# Editing a minibinder against a bacterial OsmC-like protein

The starting design was a 92-residue minibinder that lay against a bacterial OsmC-like protein through its first two helices. All structures and binding outcomes described here were computed, and none was measured in an assay.

Target sequence: MSISNFSINGSSINATLYQGRSRQFNFLVDEPHELGGQDLASNPVEYLLAGYAGCLNVVINLVAKELGVKIYDMKININGNIDAAKFLGHSDETRAGFQSLDVDINFVTNATQESIDFLLKNVKKRCPINDNLSNETPIHYHIHKSSYKEEVHA

Starting binder sequence: QKLTPEEEYEQFLKVAEKLAKVAVQVVEYHGGDLEVAREKMEWLLNFFAEKYKNNAKAQEVIAEMMDAVKNAKDFPKEMRKIYLRHAKEFYQ

In silico complex, binder last:
């Protein structure tokens, strides 16, 4: 019973709007106007960063409790740059994904810097999203298509 | 968030304008299949109904747009008319 399953499902609303659900929670994904969206919700890479920040929050609190480290007023901000050229099909010279990520973590604590360094070392090892971003994850695609009839549109 | 109801409603009106524009895009994206397009717009309106559940004016606009999505033949056009009427009232 050590393996847990997590999933989402959803479908397209239009070319940039995606309706999604995880368990009882609905979420919306869009793109900003500059990328052809309607700016009605966070975009895909922002959701990736949100998942990362949320995971870091959970793991930091978990490890801090184990170590007896008290942390208050924690803020986690993540920034990264993407060269959109490959995503947009204008070039193959740069990778499509984030070139790097800068994670800024701020909090109030009386713990020593040595304790905080040890905390971070453990957090990096135990955070699932940090692991997925730092290491390859096997991905399997299963495509199930159906045919359609030629549409008659006015 | 510490927005007043009026400030929140103004934020919602920006969303409402986008929803009217999205309605046109959704019909085109689904190849003119109005049944699918109505389903997608109903989901989207329900999503924002929950987000603005405590704003009576936003709920009024959403209800009008939902009626248009369910009942109007040209629901994207009707949604835009609804937005324009409420925006004019708010900004005058």
């Amino acid at each position: 019973m050590s393996i847990s399953n997590f999933s989402i499902n959803g479908s397209s609303i239009n070319a940039t709007l995606y309706q999604g659900r995880s368990r009882q929670f609905n979420f919306l994904v869009d793109e900003p106007h500059e990328l052809g969206g309607q700016d009605l919700a966070s975009n895909p890479v922002e959701y990736l960063l949100a998942g990362y920040a949320g995971c870091l929050n959970v793991v930091i609190n978990l490890v801090a409790k184990e170590l007896g480290v008290k942390i208050y007023d924690m803020k986690i901000n993540i920034n990264g740059n993407i060269d959109a050229a490959k995503f947009l099909g204008h070039s193959d010279e740069t990778r499509a994904g984030f070139q790097s990520l800068d994670v800024d973590i701020n909090f109030v604590t009386n713990a020593t810097q040595e304790s905080i360094d040890f905390l971070l070392k453990n957090v990096k090892k135990r955070c699932p999203i940090n692991d997925n971003l730092s290491n390859e994850t096997p991905i399997h695609y299963h495509i199930h298509k159906s045919s359609y009839k030629e549409e008659v549109h006015a | 968030q510490k927005l007043t109801p009026e400030e929140e409603y103004e934020q919602f009106l920006k969303v409402a304008e986008k929803l009217a524009k999205v309605a046109v895009q959704v019909v085109e994206y689904h190849g003119g299949d109005l049944e699918v397009a109505r389903e997608k717009m109903e989901w989207l309106l329900n999503f924002f109904a929950e987000k603005y559940k405590n704003n009576a004016k936003a709920q009024e606009v959403i209800a009008e747009m939902m009626d248009a999505v369910k009942n109007a033949k040209d629901f994207p056009k009707e949604m835009r008319k609804i937005y324009l009427r409420h925006a004019k009232e708010f900004y005058q």

On binder helix 1, K18 hydrogen-bonded to the backbone of target Q38 and D39 and rested on target L40. Binder V22 touched target L17 and Q38, while binder Q25, V26, Y29 and H30 lined the target stretch from S12 to A15. On helix 2, binder K40 hydrogen-bonded to target S11, S12 and Q19. Binder W43, L44, F47 and F48 covered a surface formed by target I13, Q19, N26, F27, L28 and L40.

Each candidate was made from the working design, the best so far, and compared with it. Edits, always in the binder, were kept only if the candidate ranked better.

1. K18Q/F47I ranked far worse than the starting design. On helix 1, Q18 still rested on target L40 but lost the lysine's hydrogen bonds to the backbone of target Q38 and D39. On helix 2, I47 only grazed target N26, whereas the phenylalanine ring had covered target N26, F27 and L28. Either loss could have contributed.

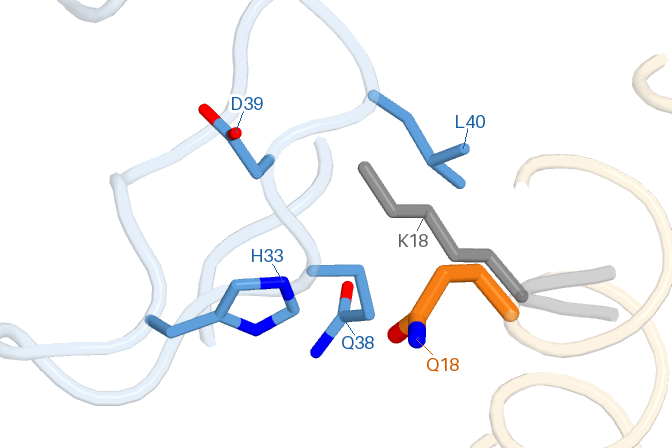
Binder K18Q near target H33, Q38, D39 and L40, with the old side chain gray, the new one orange and target residues blue. Each close-up shows one of several predicted models, with close polar atoms joined by dashes; the text counts only contacts that most of the models share.

2. V26I/F47Y had higher predicted affinity and became the working design. Binder I26 still lay against target I13, and binder Y47 still covered target N26, F27 and L28. Binder W43 gained contact with target L28, although binder K18 lost its bond to target Q38 and binder V22 left target L17. The slightly larger side chains may have filled the interface better, but their contributions could not be separated.

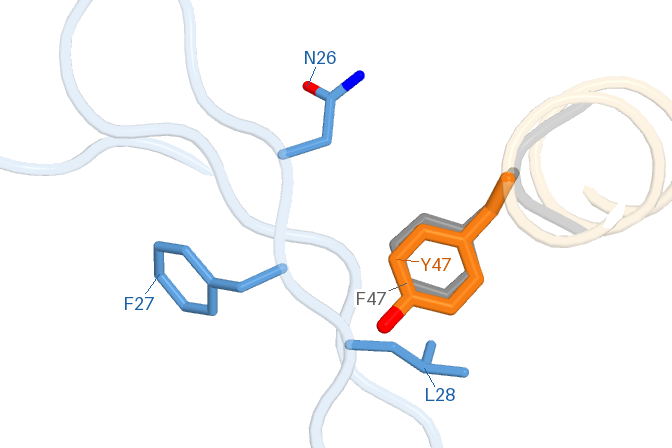
Binder F47Y beside target N26, F27 and L28.

3. The calculation disfavored V15I/F48Y. Binder position 15, on helix 1, only brushed target L40 with either side chain. Binder Y48 hydrogen-bonded to the backbone of target L40 but gave up the phenylalanine's packing against target L28 and L40, and binder Y47 lost target F27. The new bond apparently did not repay the lost nonpolar contact.

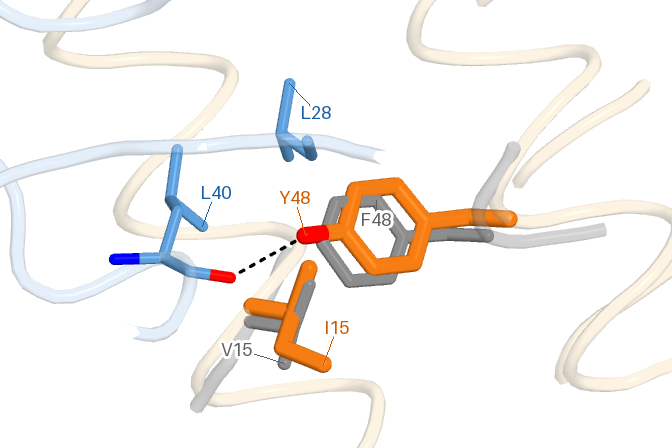
Binder F48Y and V15I with target L28 and L40.

4. With K18R/W43F, predicted affinity was much lower. Binder R18 reproduced the lysine's contacts with target D39 and L40. Binder F43, smaller than tryptophan, kept target Q19 and N26 but lost target I13 and L28, and binder K40 lost its bond to target Q19. The visible damage centered on position 43, though a cost from the arginine could not be excluded.

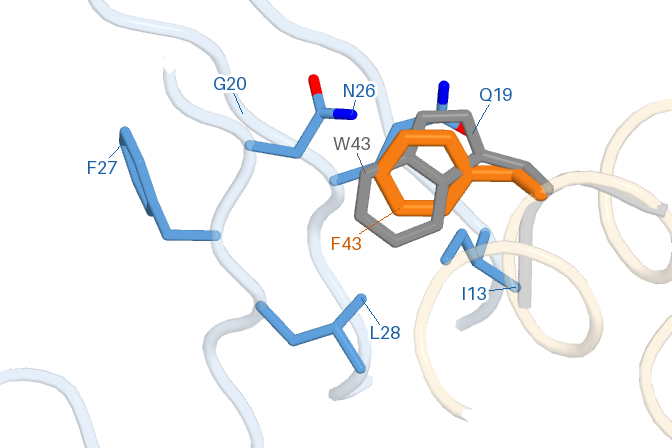
Binder W43F among target I13, Q19, G20, N26, F27 and L28.

5. I26A/Y47F ranked worse. Binder F47 kept the tyrosine's partners, but the small A26 barely reached target I13 and N14. Binder Y29 and W43 also lost target I13, and binder K40 lost its bond to target Q19. Binder K18 and K21 gained contacts with target Q38, which seemingly did not offset the looser packing around target I13.

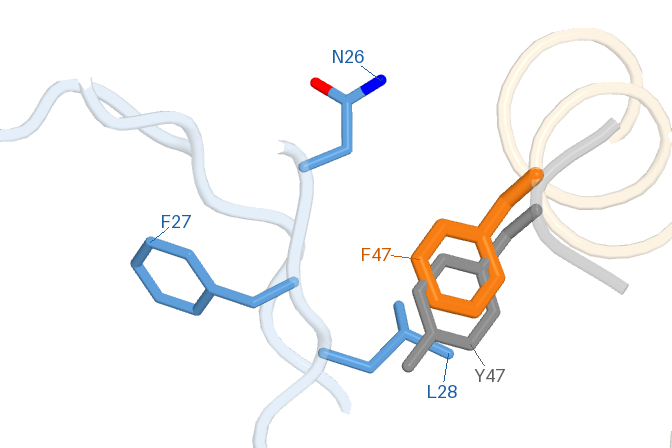
Binder Y47F against target N26, F27 and L28.

6. L19I/F48Q was disfavored by the calculation. On helix 1, I19 packed against target L40, which the leucine had only skimmed. Binder Q48, however, made no lasting contact where phenylalanine had covered target L28 and L40. A polar amide was probably a poor partner for these leucines.

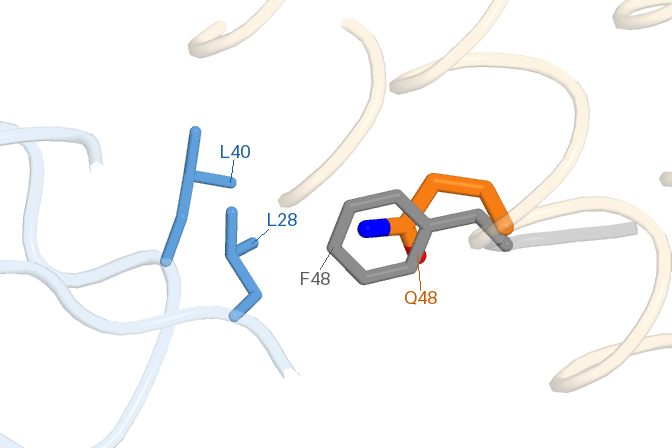
Binder F48Q near target L28 and L40.

7. Predicted affinity fell sharply with K18Q/Y29T. Binder Q18 lost the backbone bond to target D39, and the short T29 had no stable contact where tyrosine had spanned target S12 through A15. Binder H30 and W43 both lost their hold on target I13. Binder V15 and V22 picked up target L40 and L17, respectively, but both edited sites had lost interactions.

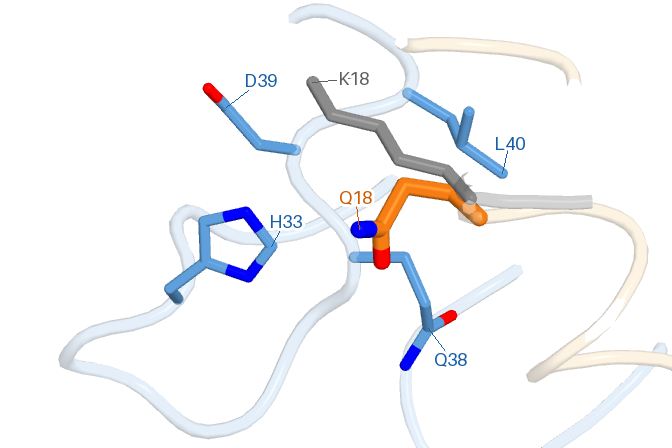
Binder K18Q with target H33, Q38, D39 and L40.

8. Q25N/H30W was favored by the calculation and became the working design. On helix 1, the shorter N25 hydrogen-bonded to target N14, which the glutamine by then scarcely touched. Binder W30 preserved the histidine's bond to the backbone of target I13 and added packing against target S12. Tryptophan offers a ring NH, as histidine does, on a broader surface. Either edit, or both, could explain the gain.

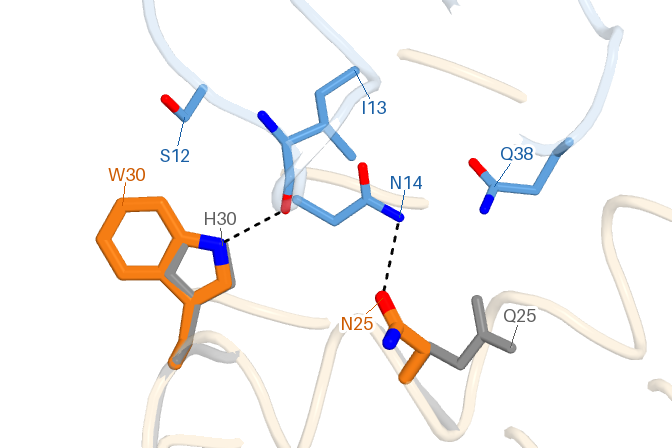
Binder H30W and Q25N beside target S12, I13, N14 and Q38.

9. Y29F/Y47E ranked much worse. Binder F29 retained all the tyrosine's packing along target S12 through A15. Binder E47 touched and hydrogen-bonded to target N26 but left target F27 and L28. Placing a carboxylate beside these nonpolar residues seemed the likelier cause, although the edits were not tested apart.

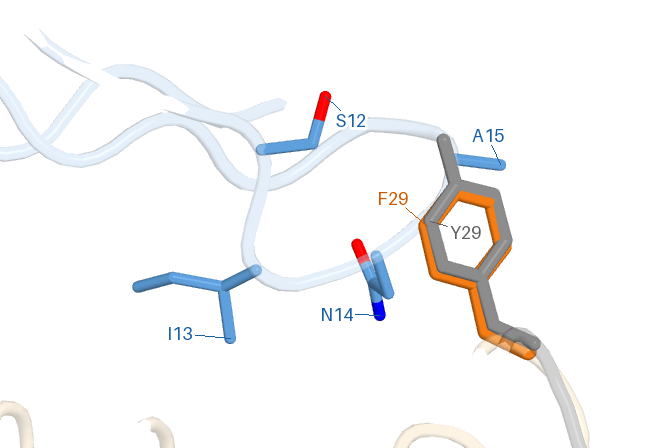
Binder Y29F along target S12, I13, N14 and A15.

10. G31W/L44I gave lower predicted affinity. In the loop after helix 1, glycine had brushed target V152 and H153, and tryptophan found no steady partner. On helix 2, I44 kept target I13 but lost target L28, as did binder W43. Isoleucine branches closer to the backbone than leucine and may have bridged these residues less well.

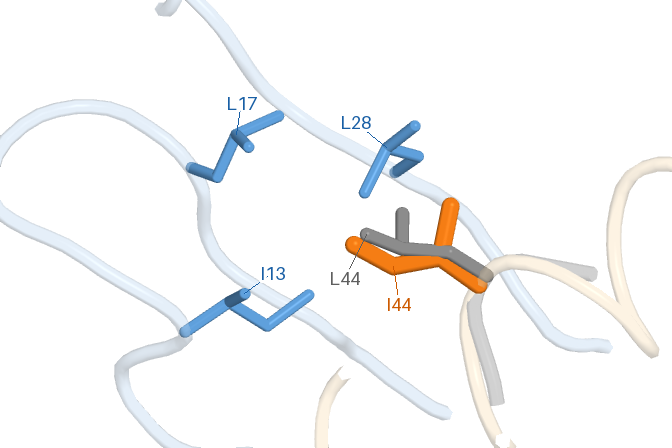
Binder L44I with target I13, L17 and L28.

11. The calculation strongly disfavored I26E/Y29T. Binder E26 lay against target N14 instead of the nonpolar I13, and binder T29 again made no steady contact. Binder N25 and K40 lost hydrogen bonds to target N14 and Q19, respectively, and binder W30 left target S12. The end of helix 1 appeared to have lost much of its seating.

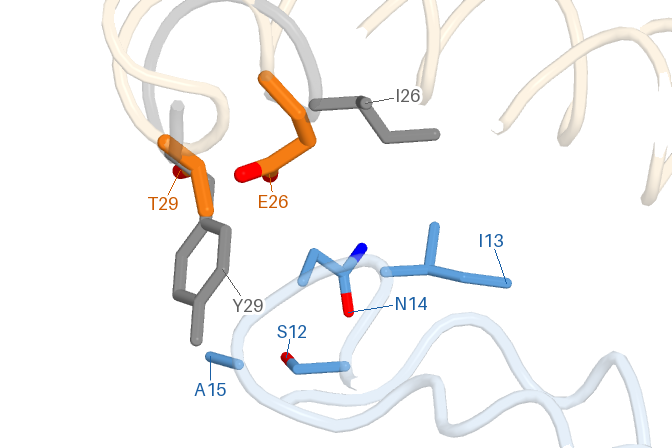
Binder Y29T and I26E near target S12, I13, N14 and A15.

12. W43F/Y47F ranked below the working design. Binder F47 kept the same partners as tyrosine, and binder L44 gained target L17. Binder F43 held target Q19, N26 and L28 but, as in candidate 4, missed target I13. This suggested that reaching I13 took the larger indole ring, though removing the tyrosine hydroxyl may also have mattered.

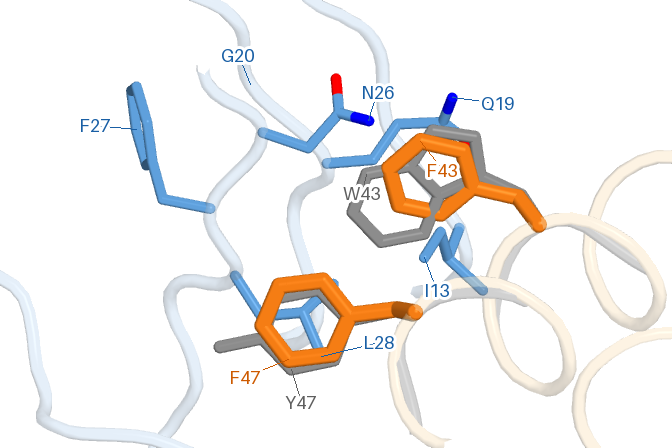
Binder W43F and Y47F with target I13, Q19, G20, N26, F27 and L28.

13. For K18Q/L44A, predicted affinity was far lower. In the working design, binder K18 formed both a backbone hydrogen bond and a salt bridge with target D39, and neutral glutamine made neither. Binder A44 lost the leucine's packing on target I13 and L28, while binder Y29 and W43 also left target I13. New contacts by binder V15, V22 and N25 evidently did not compensate.

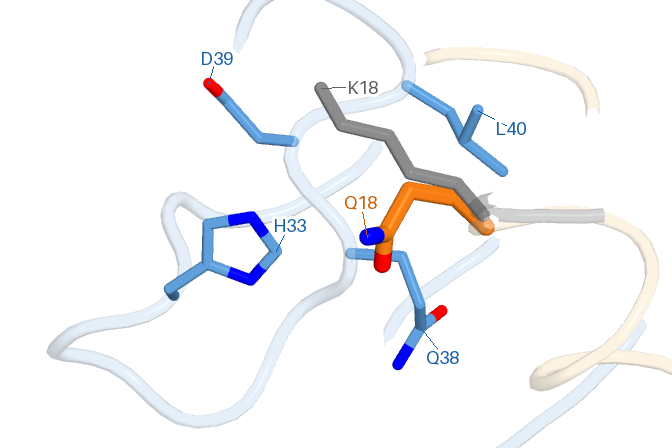
Binder K18Q beside target H33, Q38, D39 and L40.

14. I26W/Y47H ranked far worse. The calculation could not place this binder with confidence, so its contacts offered no explanation. The edits had put a bulky ring where isoleucine met target I13, and a smaller, more polar ring where tyrosine covered target N26, F27 and L28.

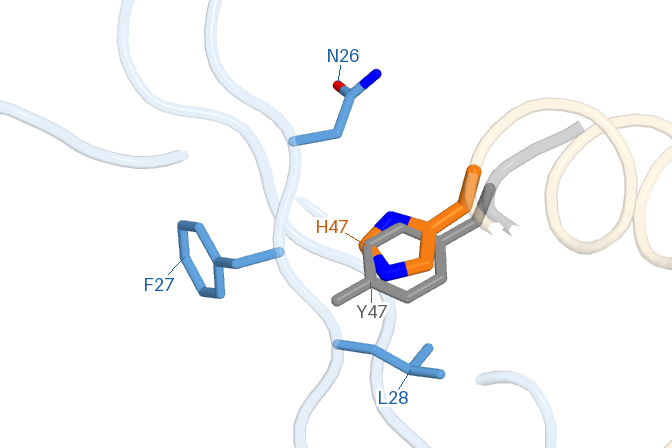
Binder Y47H with target N26, F27 and L28.

15. Y47K/F48L was heavily disfavored by the calculation. Again no reliable binding arrangement emerged. Neighboring rings on helix 2 had covered target N26, F27, L28 and L40, and replacing them with a charged chain and a smaller aliphatic one plausibly removed too much nonpolar surface.

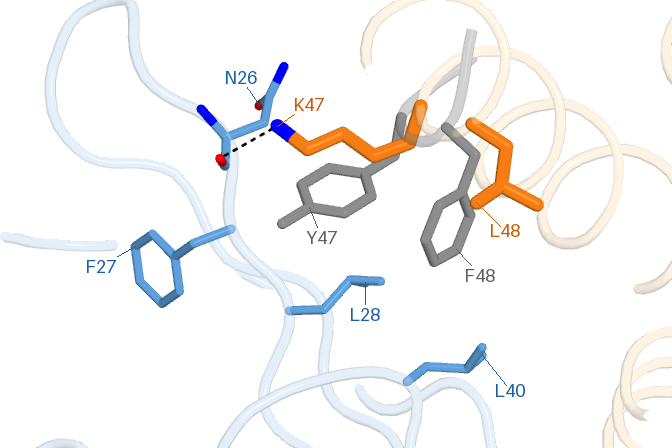
Binder Y47K and F48L with target N26, F27, L28 and L40.

16. Y29K/G31V lowered predicted affinity greatly. Neither new side chain held a steady contact, and binder W43 lost target I13 and L28. Like threonine, lysine lacked the flat face that had lain along target S12 through A15. Replacing the flexible loop glycine may have added a cost.

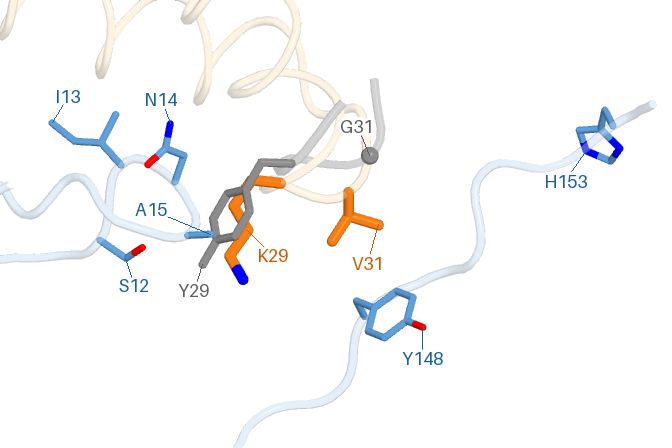
Binder Y29K and G31V with target S12, I13, N14, A15, Y148 and H153.

17. I26W/D33H was strongly disfavored by the calculation. Binder loop position 33 had no stable target contact before or after. Binder W26 still met target I13, but binder N25 lost its bond to target N14, and binder Y29 and W30 lost target S12. The large indole may have crowded its neighbors out of position.

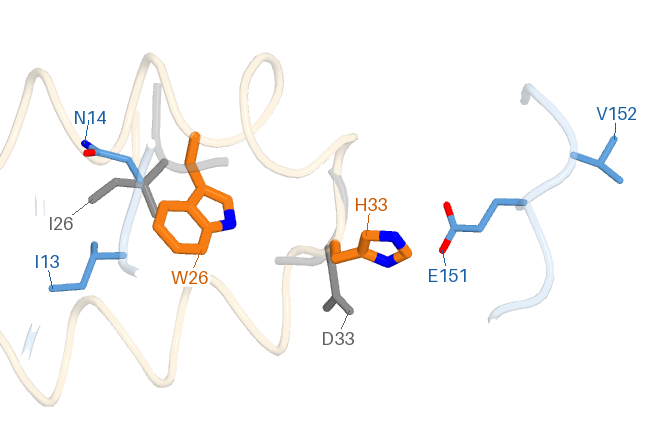
Binder I26W and D33H with target I13, N14, E151 and V152.

The best design overall was candidate 8, which carried Q25N/V26I/H30W/F47Y. It ranked far better than the starting design, and its interface was predicted with confidence.

Final binder sequence: QKLTPEEEYEQFLKVAEKLAKVAVNIVEYWGGDLEVAREKMEWLLNYFAEKYKNNAKAQEVIAEMMDAVKNAKDFPKEMRKIYLRHAKEFYQ

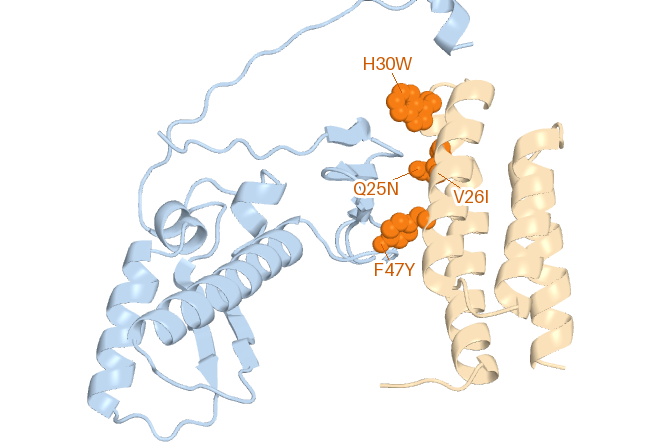
The final complex, with the target pale blue, the binder pale orange and side chains that differ from the start as orange spheres.

The predictions favored a binder that covered target I13, L28 and L40 with nonpolar side chains and placed polar contacts around them. Because edits came in pairs, the preferences at single positions remained inferences. On binder helix 2, they pointed to tryptophan at 43 and leucine at 44 to bridge target I13 and L28, tyrosine at 47 over target N26 to L28, and phenylalanine at 48 against target L28 and L40. Binder K40, never edited, supplied hydrogen bonds to target S11, S12 and Q19.

On binder helix 1, the predictions favored lysine at 18 beside target D39, asparagine at 25 for target N14, a medium-sized hydrophobic residue such as isoleucine at 26, an aromatic ring at 29, and tryptophan at 30 against target S12 and I13. They disfavored candidates that put glutamine at binder position 18, shrank 43 or 44, removed the rings at 29, 47 or 48, placed a tiny, charged or bulky residue at 26, or replaced the loop glycine at 31.